# Designing a minibinder against the Plexin-A2 IPT/TIG domain

Target, the IPT/TIG domain of human Plexin-A2: PQITEILTVSGPPEGGTRVTIHGVNLGLDFSEIAHHVQVAGVPCTPLPGEYIIAEQIVCEMGHALVGTTSGPVRLCIGECKPEFMTKSHQQYTF

Starting binder: SLLERLEKIARRLYKEAYRIYREEGSRKEYERVFNEFRKRAKEFKKVIEKYKNSKKERRRIRVINYAIDMIEYIAKLIEEREKAAQ

The predicted pose of the binder on its target:
Amino acid sequence: PQITEILTVSGPPEGGTRVTIHGVNLGLDFSEIAHHVQVAGVPCTPLPGEYIIAEQIVCEMGHALVGTTSGPVRLCIGECKPEFMTKSHQQYTF
Amino acid sequence: SLLERLEKIARRLYKEAYRIYREEGSRKEYERVFNEFRKRAKEFKKVIEKYKNSKKERRRIRVINYAIDMIEYIAKLIEEREKAAQ
């Protein structure tokens, strides 16, 4: 898998921001990624209605702990073996 | 339809390849899946080209493209795993 772009690169620490992740080979079924997206170390919950096989994941940011500042989007496919993990070049900032 | 049947085959082959990798299966096992994949490769490429601009069939084409990419990736991973075990 590979992340090519993320949109909405900032949001409040309280969460609720929707983050759009574009990429290549981002899974075949929603179940393979449903619980495997983090943004700056914070869980981002994928939305099944916005998932596009292989190409797009949209997730909703969770609540960030005090002191969290920025970091990449990280995701993995299936059982999240290291070979099926990826991270964005772009950073998300709180 | 042929496209629907090819999509189902592609999905099955990907899932078999992934299972073999996950369960640390043998080179012989993945070669069986990869050989079936190669026998279908021309048909996969033909339908991808035929329907590349079809909005109606885009989902099925994404599945086939995903399977192609991931089966080849898994074959590489299995090869690397066996090489590292020597």
């Amino acid at each position: 898998p590979q992340i090519t772009e993320i949109l909405t690169v900032s949001g409040p620490p309280e969460g609720g921001t929707r983050v759009t992740i574009h990429g290549v080979n981002l899974g075949l079924d929603f179940s393979e990624i449903a619980h495997h997206v983090q943004v700056a170390g914070v869980p981002c919950t994928p939305l099944p209605g916005e998932y596009i096989i292989a190409e797009q994941i949209v997730c909703e940011m969770g609540h960030a702990l005090v002191g969290t500042t920025s970091g990449p989007v990280r995701l993995c496919i299936g059982e999240c073996k290291p070979e099926f993990m990826t991270k964005s070049h772009q950073q998300y900032t709180f | 339809s042929l496209l629907e049947r090819l999509e189902k085959i592609a999905r099955r082959l990907y899932k078999e390849a992934y299972r073999i990798y996950r369960e640390e299966g043998s080179r012989k096992e993945y070669e069986r899946v990869f050989n079936e994949f190669r026998k279908r490769a021309k048909e996969f490429k033909k339908v991808i080209e035929k329907y590349k601009n079809s909005k109606k069939e885009r989902r099925r084409i994404r599945v086939i493209n995903y399977a192609i990419d991931m089966i080849e990736y898994i074959a590489k991973l299995i090869e690397e795993r066996e090489k590292a075990a020597q």

All structures and effects on binding described here were computed, not measured in a laboratory.

## Helices 1 and 3 against the target loops

The first design combined Y14S and Y66T. Binder Y14 had rested against target L28 and hydrogen-bonded to E32, while binder Y66 had covered target N25, G27 and L28. The result was a large predicted loss. No reliable bound arrangement emerged, perhaps because two small polar side chains could not bury target L28 as the rings had.

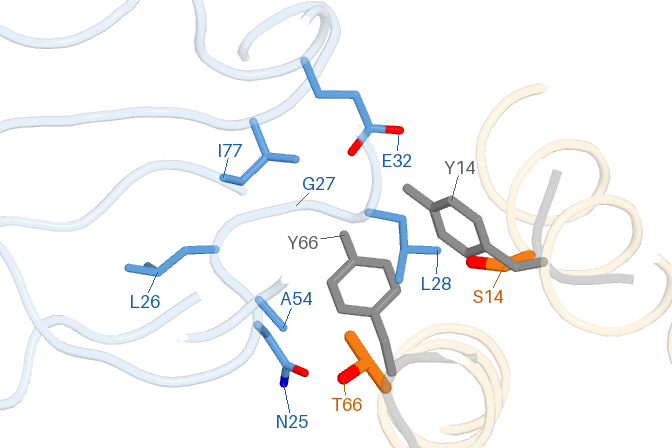
Y14S and Y66T near target N25, G27, L28 and E32, with old side chains gray, new ones orange and target residues blue. The close-ups each come from a single predicted structure, whose polar contacts are dashed; the text goes by what most predictions agree on, which may be fewer bonds.

Y18L replaced a helix 1 tyrosine that had hydrogen-bonded to the backbone of target E79 and touched F84. This design ranked lower. Leucine still met target F84 but had no hydroxyl for the backbone bond, a likely cause of the drop. Binder R59 also lost contact with target I53.

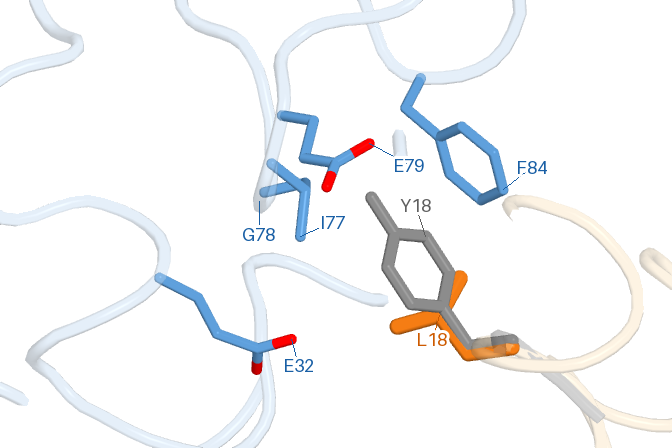
Y18L beside target E79 and F84.

K15Y, also in helix 1, replaced a lysine that had formed a salt bridge with target D29. The modelled interaction got stronger, and this design became the parent sequence. The tyrosine lay against target L28 and E32 and hydrogen-bonded to D29 and E32. A ring tipped with a hydroxyl probably suited this mixed hydrophobic and acidic patch.

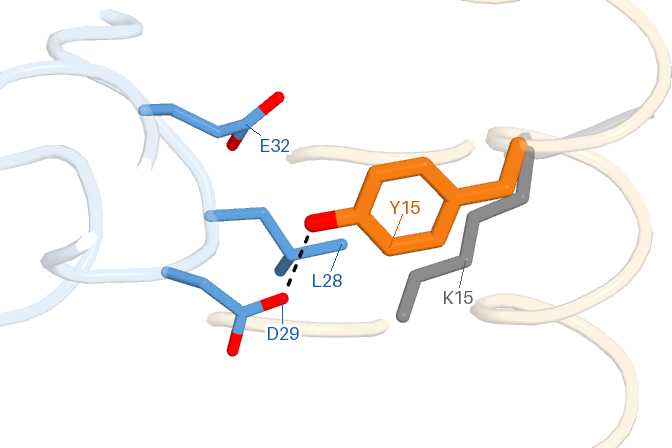
K15Y with target L28, D29 and E32.

In helix 3, V63W and Y66V changed a valine that had touched target L28 and a tyrosine that had spanned target N25, G27, L28 and A54. Together they were predicted to impair binding severely. The binder could not be placed with confidence. Crowding at position 63 or a gap at 66 may have been responsible.

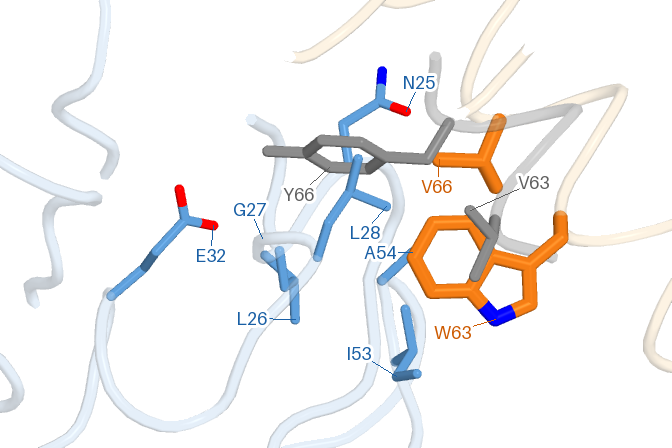
V63W and Y66V near target N25, G27, L28 and A54.

The next design carried Y14H, R22E, R59M and R62K. Binder Y14 had touched target L28, and binder R22 had met target K81 and formed a salt bridge with E79. Binder R59 and R62 had both leaned on target I53, with the latter also reaching I52 and pairing with E55. The design ranked far lower and gave no dependable complex. Placing a glutamate near target E79 was a plausible cause, but no replacement was tested separately.

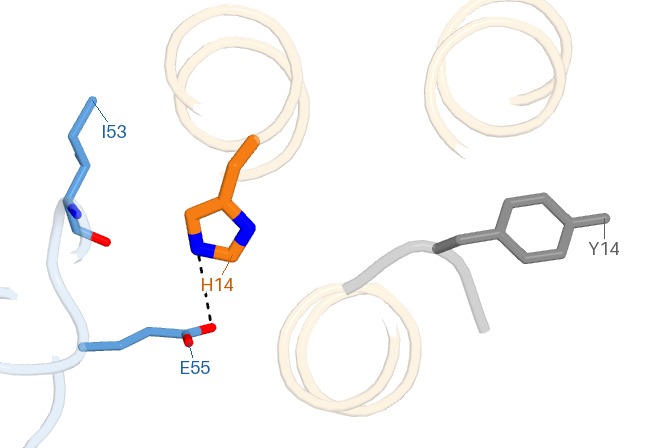
Y14H with target I53 and E55, the old binder overlaid on the new pose.

## Helix 3 near target N25, and helix 2

D69N and E72P came together in helix 3. Binder D69 had hydrogen-bonded to target N25, while binder E72 had no consistent partner on the target. The pair gave a predicted gain and entered the parent sequence. Binder N69 kept the bond, P72 stayed clear of the target, and Y73 lost its packing against target E83. These contacts did not explain the gain, and proline usually strains a helix. Removing negative charge near an acidic target may have contributed.

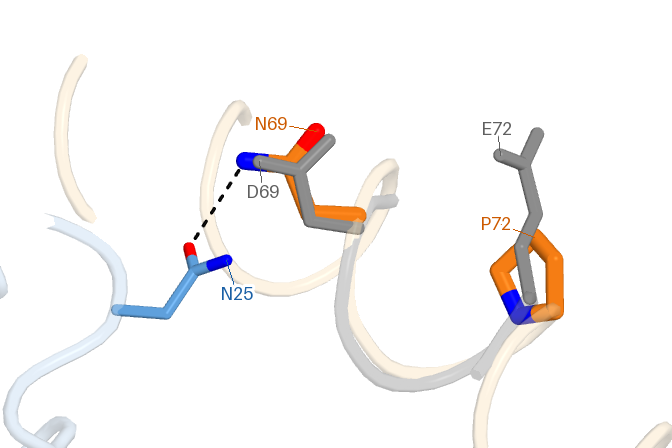
D69N and E72P with target N25.

Y30F, K45E, K46E and I48V altered helix 2 residues that had made no lasting contact with the target. The design ranked slightly higher, and all four replacements were carried forward. The new residues also lay outside the interface, so any benefit was presumably indirect, perhaps through the packing of the helices.

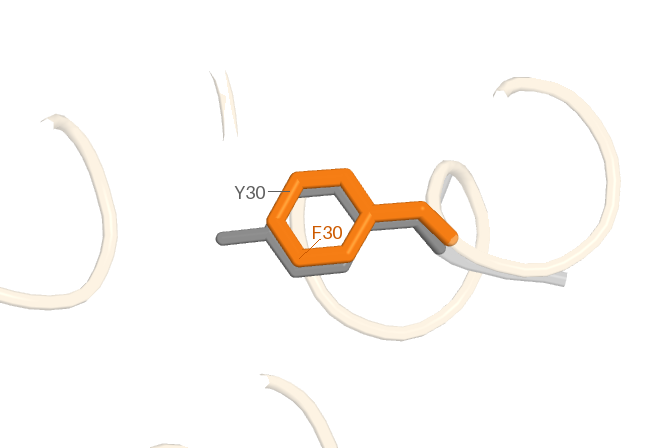
Y30F, with no target residue near enough to be drawn.

## The aromatic positions and their neighbours

Y73E exchanged a helix 3 tyrosine that had hydrogen-bonded to the backbone of target E83. This replacement was expected to hurt binding. Glutamate found no stable partner, and binder I74 lost its contact with target F84. The tyrosine's reach and hydrogen bond probably helped hold this part of the helix against the loop.

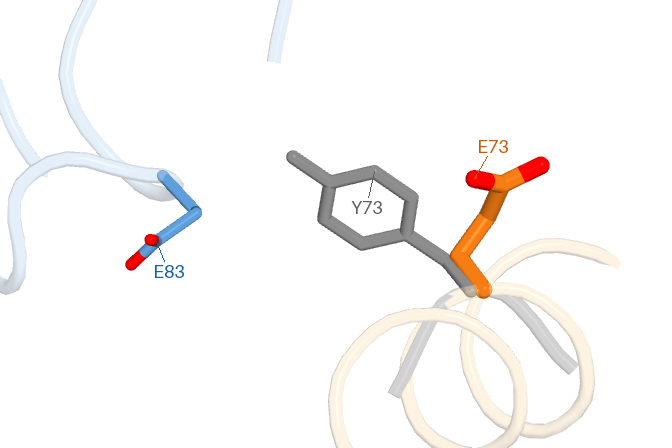
Y73E beside target E83.

Another design joined Y15K, R40Y, V63I and Y73I. Binder Y15 had engaged target L28, D29 and E32, binder V63 had touched target L28, and binder Y73 had bonded to the target's E83 backbone. Binder R40, in helix 2, had been outside the interface. The modelled interaction got much weaker. Binder K15 offered only a salt bridge to target D29, and neither Y40 nor I73 held on to the target. Binder I63 added contact with target I53, but binder Y18 lost its backbone bond to target E79. Removing the two tyrosines was the likeliest cause, given the earlier single replacements at those positions.

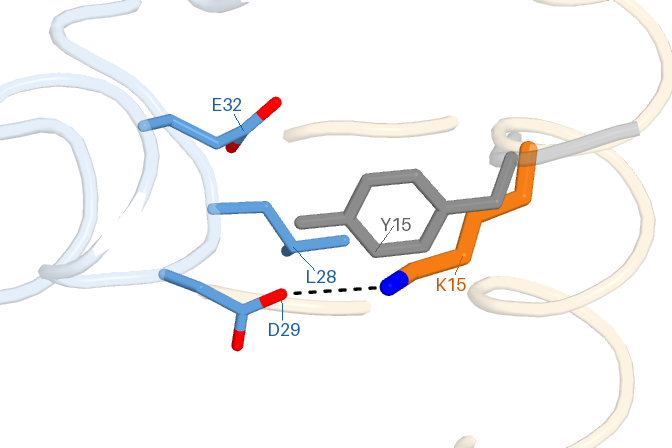
Y15K with target L28, D29 and E32.

R59M, R62L, V63F and Y66G rebuilt a stretch of helix 3. Between them, the arginines had contacted target I52, I53 and E55. The valine had met target L28, and the tyrosine had covered target N25, G27, L28 and A54 while bonding to the G27 backbone. A large predicted loss followed, with no trustworthy placement of the binder. Glycine removed the ring and tends to destabilize helices, while leucine could not form the salt bridge to target E55. Either might have mattered, as might the added bulk at position 63.

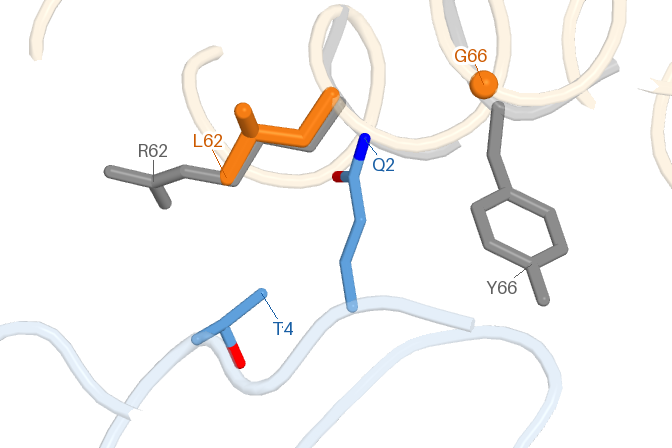
Y66G and R62L with target Q2 and T4, the old binder overlaid on the new pose.

Y18R replaced a tyrosine that, in this parent sequence, hydrogen-bonded to both the backbone and side chain of target E79 and rested on F84. It was predicted to impair binding. Arginine formed salt bridges with target E32 and E79 and kept touching F84, but the backbone bond vanished, as did that between binder Y66 and target G27. Complementary charge apparently could not make up for the tyrosine's fit.

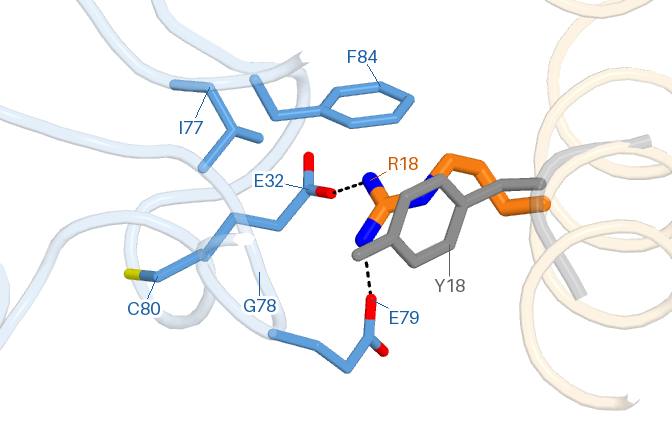
Y18R among target E32, E79 and F84.

Y15R and Y73I changed the binder's tyrosine on target L28, D29 and E32 and the one bonded to the target's E83 backbone. This design ranked far below the parent sequence. Arginine made only a salt bridge to target D29, isoleucine did not engage the target, and binder I74 parted from target F84. Again, a positive charge seemed a poor substitute at position 15, although both replacements probably contributed.

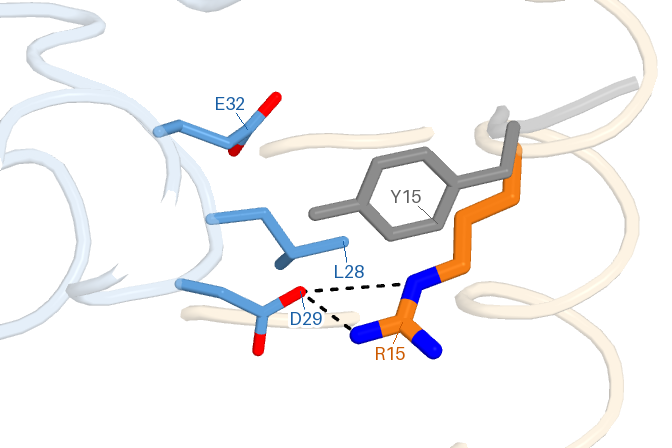
Y15R with target L28, D29 and E32.

Y18H put a smaller ring in place of the tyrosine that bridged target E79 and F84. The modelled interaction weakened. Histidine hydrogen-bonded to the side chain of target E79 but reached neither its backbone nor F84. Leucine, arginine and histidine had all lost that backbone bond, which suggested it was central to the preference for tyrosine.

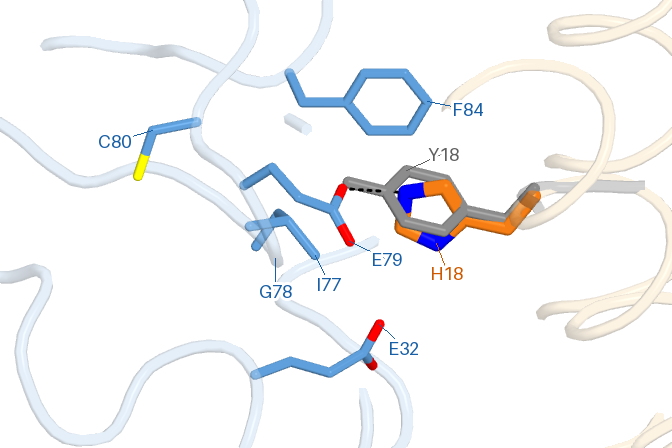
Y18H near target E79 and F84.

A10L, Y18L, K50R and Y73K were made together. Binder A10 and K50 had lacked regular target contacts, whereas binder Y18 had held target E79 and F84, and binder Y73 the target's E83 backbone. The combination was expected to hurt binding badly. Binder L10, L18 and R50 made no persistent contact, and K73 touched target E83 without the backbone bond. Binder R11 also let go of target L28 and D29. A new salt bridge from binder K76 to target E83 appeared too little to offset losing both tyrosines.

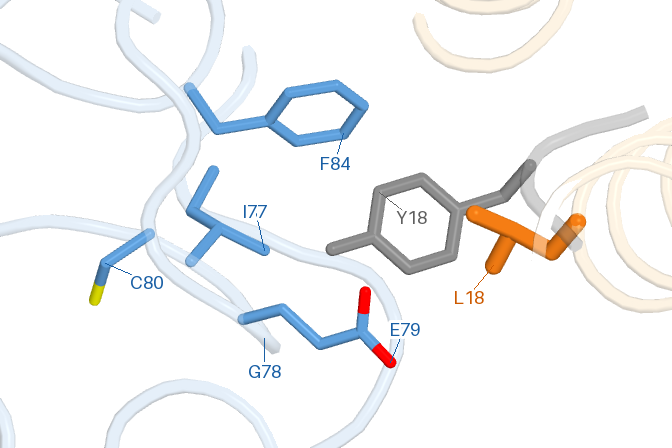
Y18L with target I77, E79 and F84.

I61L, N69E, Y73R and L77F all lay in helix 3. Binder I61 had been clear of the target and N69 had hydrogen-bonded to target N25. Binder Y73 had bonded to the backbone of target E83, which binder L77 also touched. The outcome was a predicted loss. Binder L61 remained uninvolved, E69 kept the bond to target N25, and binder F77 reached target E83 and F84. Binder R73 only grazed target N25, so its missing backbone bond may have outweighed the extra packing.

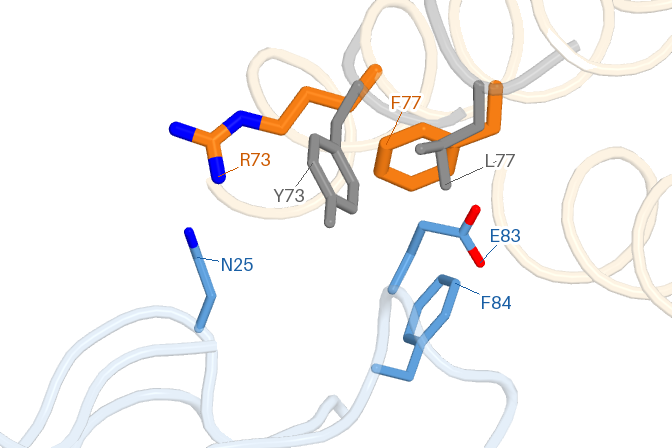
L77F and Y73R with target N25, E83 and F84.

R11Y replaced a helix 1 arginine that had lain against target L28 and formed a salt bridge with D29. The ranking was essentially unchanged, and the parent sequence kept its arginine. Tyrosine touched both target residues and hydrogen-bonded to D29, apparently an even trade.

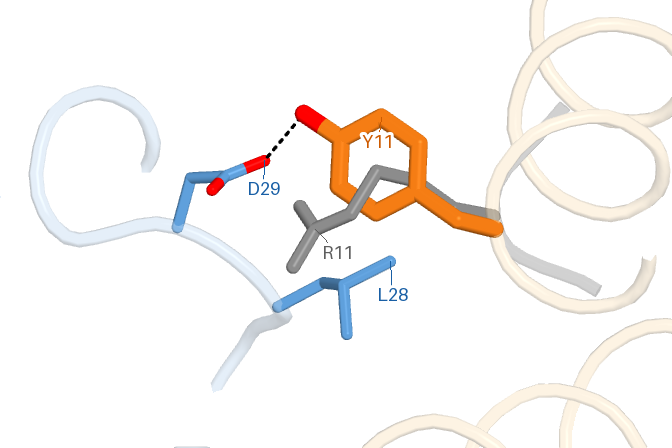
R11Y beside target L28 and D29.

## The whole interface

The best design carried K15Y, Y30F, K45E, K46E, I48V, D69N and E72P. It ranked far higher than the starting binder, and its interface was predicted with confidence.

Final binder: SLLERLEKIARRLYYEAYRIYREEGSRKEFERVFNEFRKRAKEFEEVVEKYKNSKKERRRIRVINYAINMIPYIAKLIEEREKAAQ

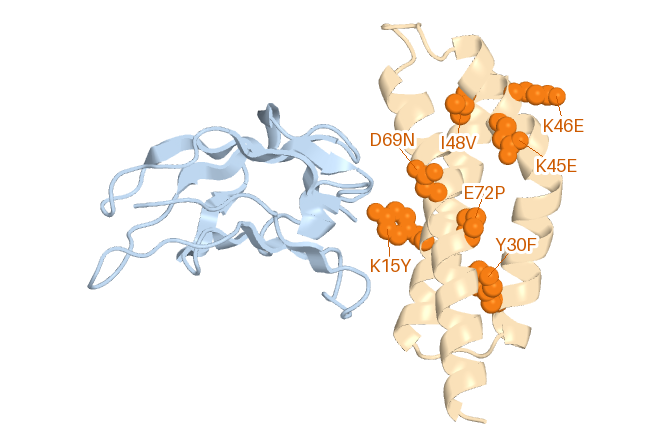
The final complex, with the target pale blue, the binder pale orange and side chains that differ from the start as orange spheres.

The predictions favored binder tyrosines that joined hydrophobic packing with hydrogen bonds to the target's loops. Single replacements supported tyrosine at position 15 for target L28, D29 and E32, at 18 for target F84 and the E79 backbone, and at 73 for the target's E83 backbone. Position 11 accepted either arginine or tyrosine.

Combined replacements gave less direct support for binder Y14, V63 and Y66 around target L28, binder N69 at target N25, binder R22 at target E79, and binder R59 and R62 near target I53 and E55. The predictions argued against shrinking position 66, although it was never changed alone, and against trading the tyrosines at 15, 18 and 73 for smaller or charged residues, even where a salt bridge could form.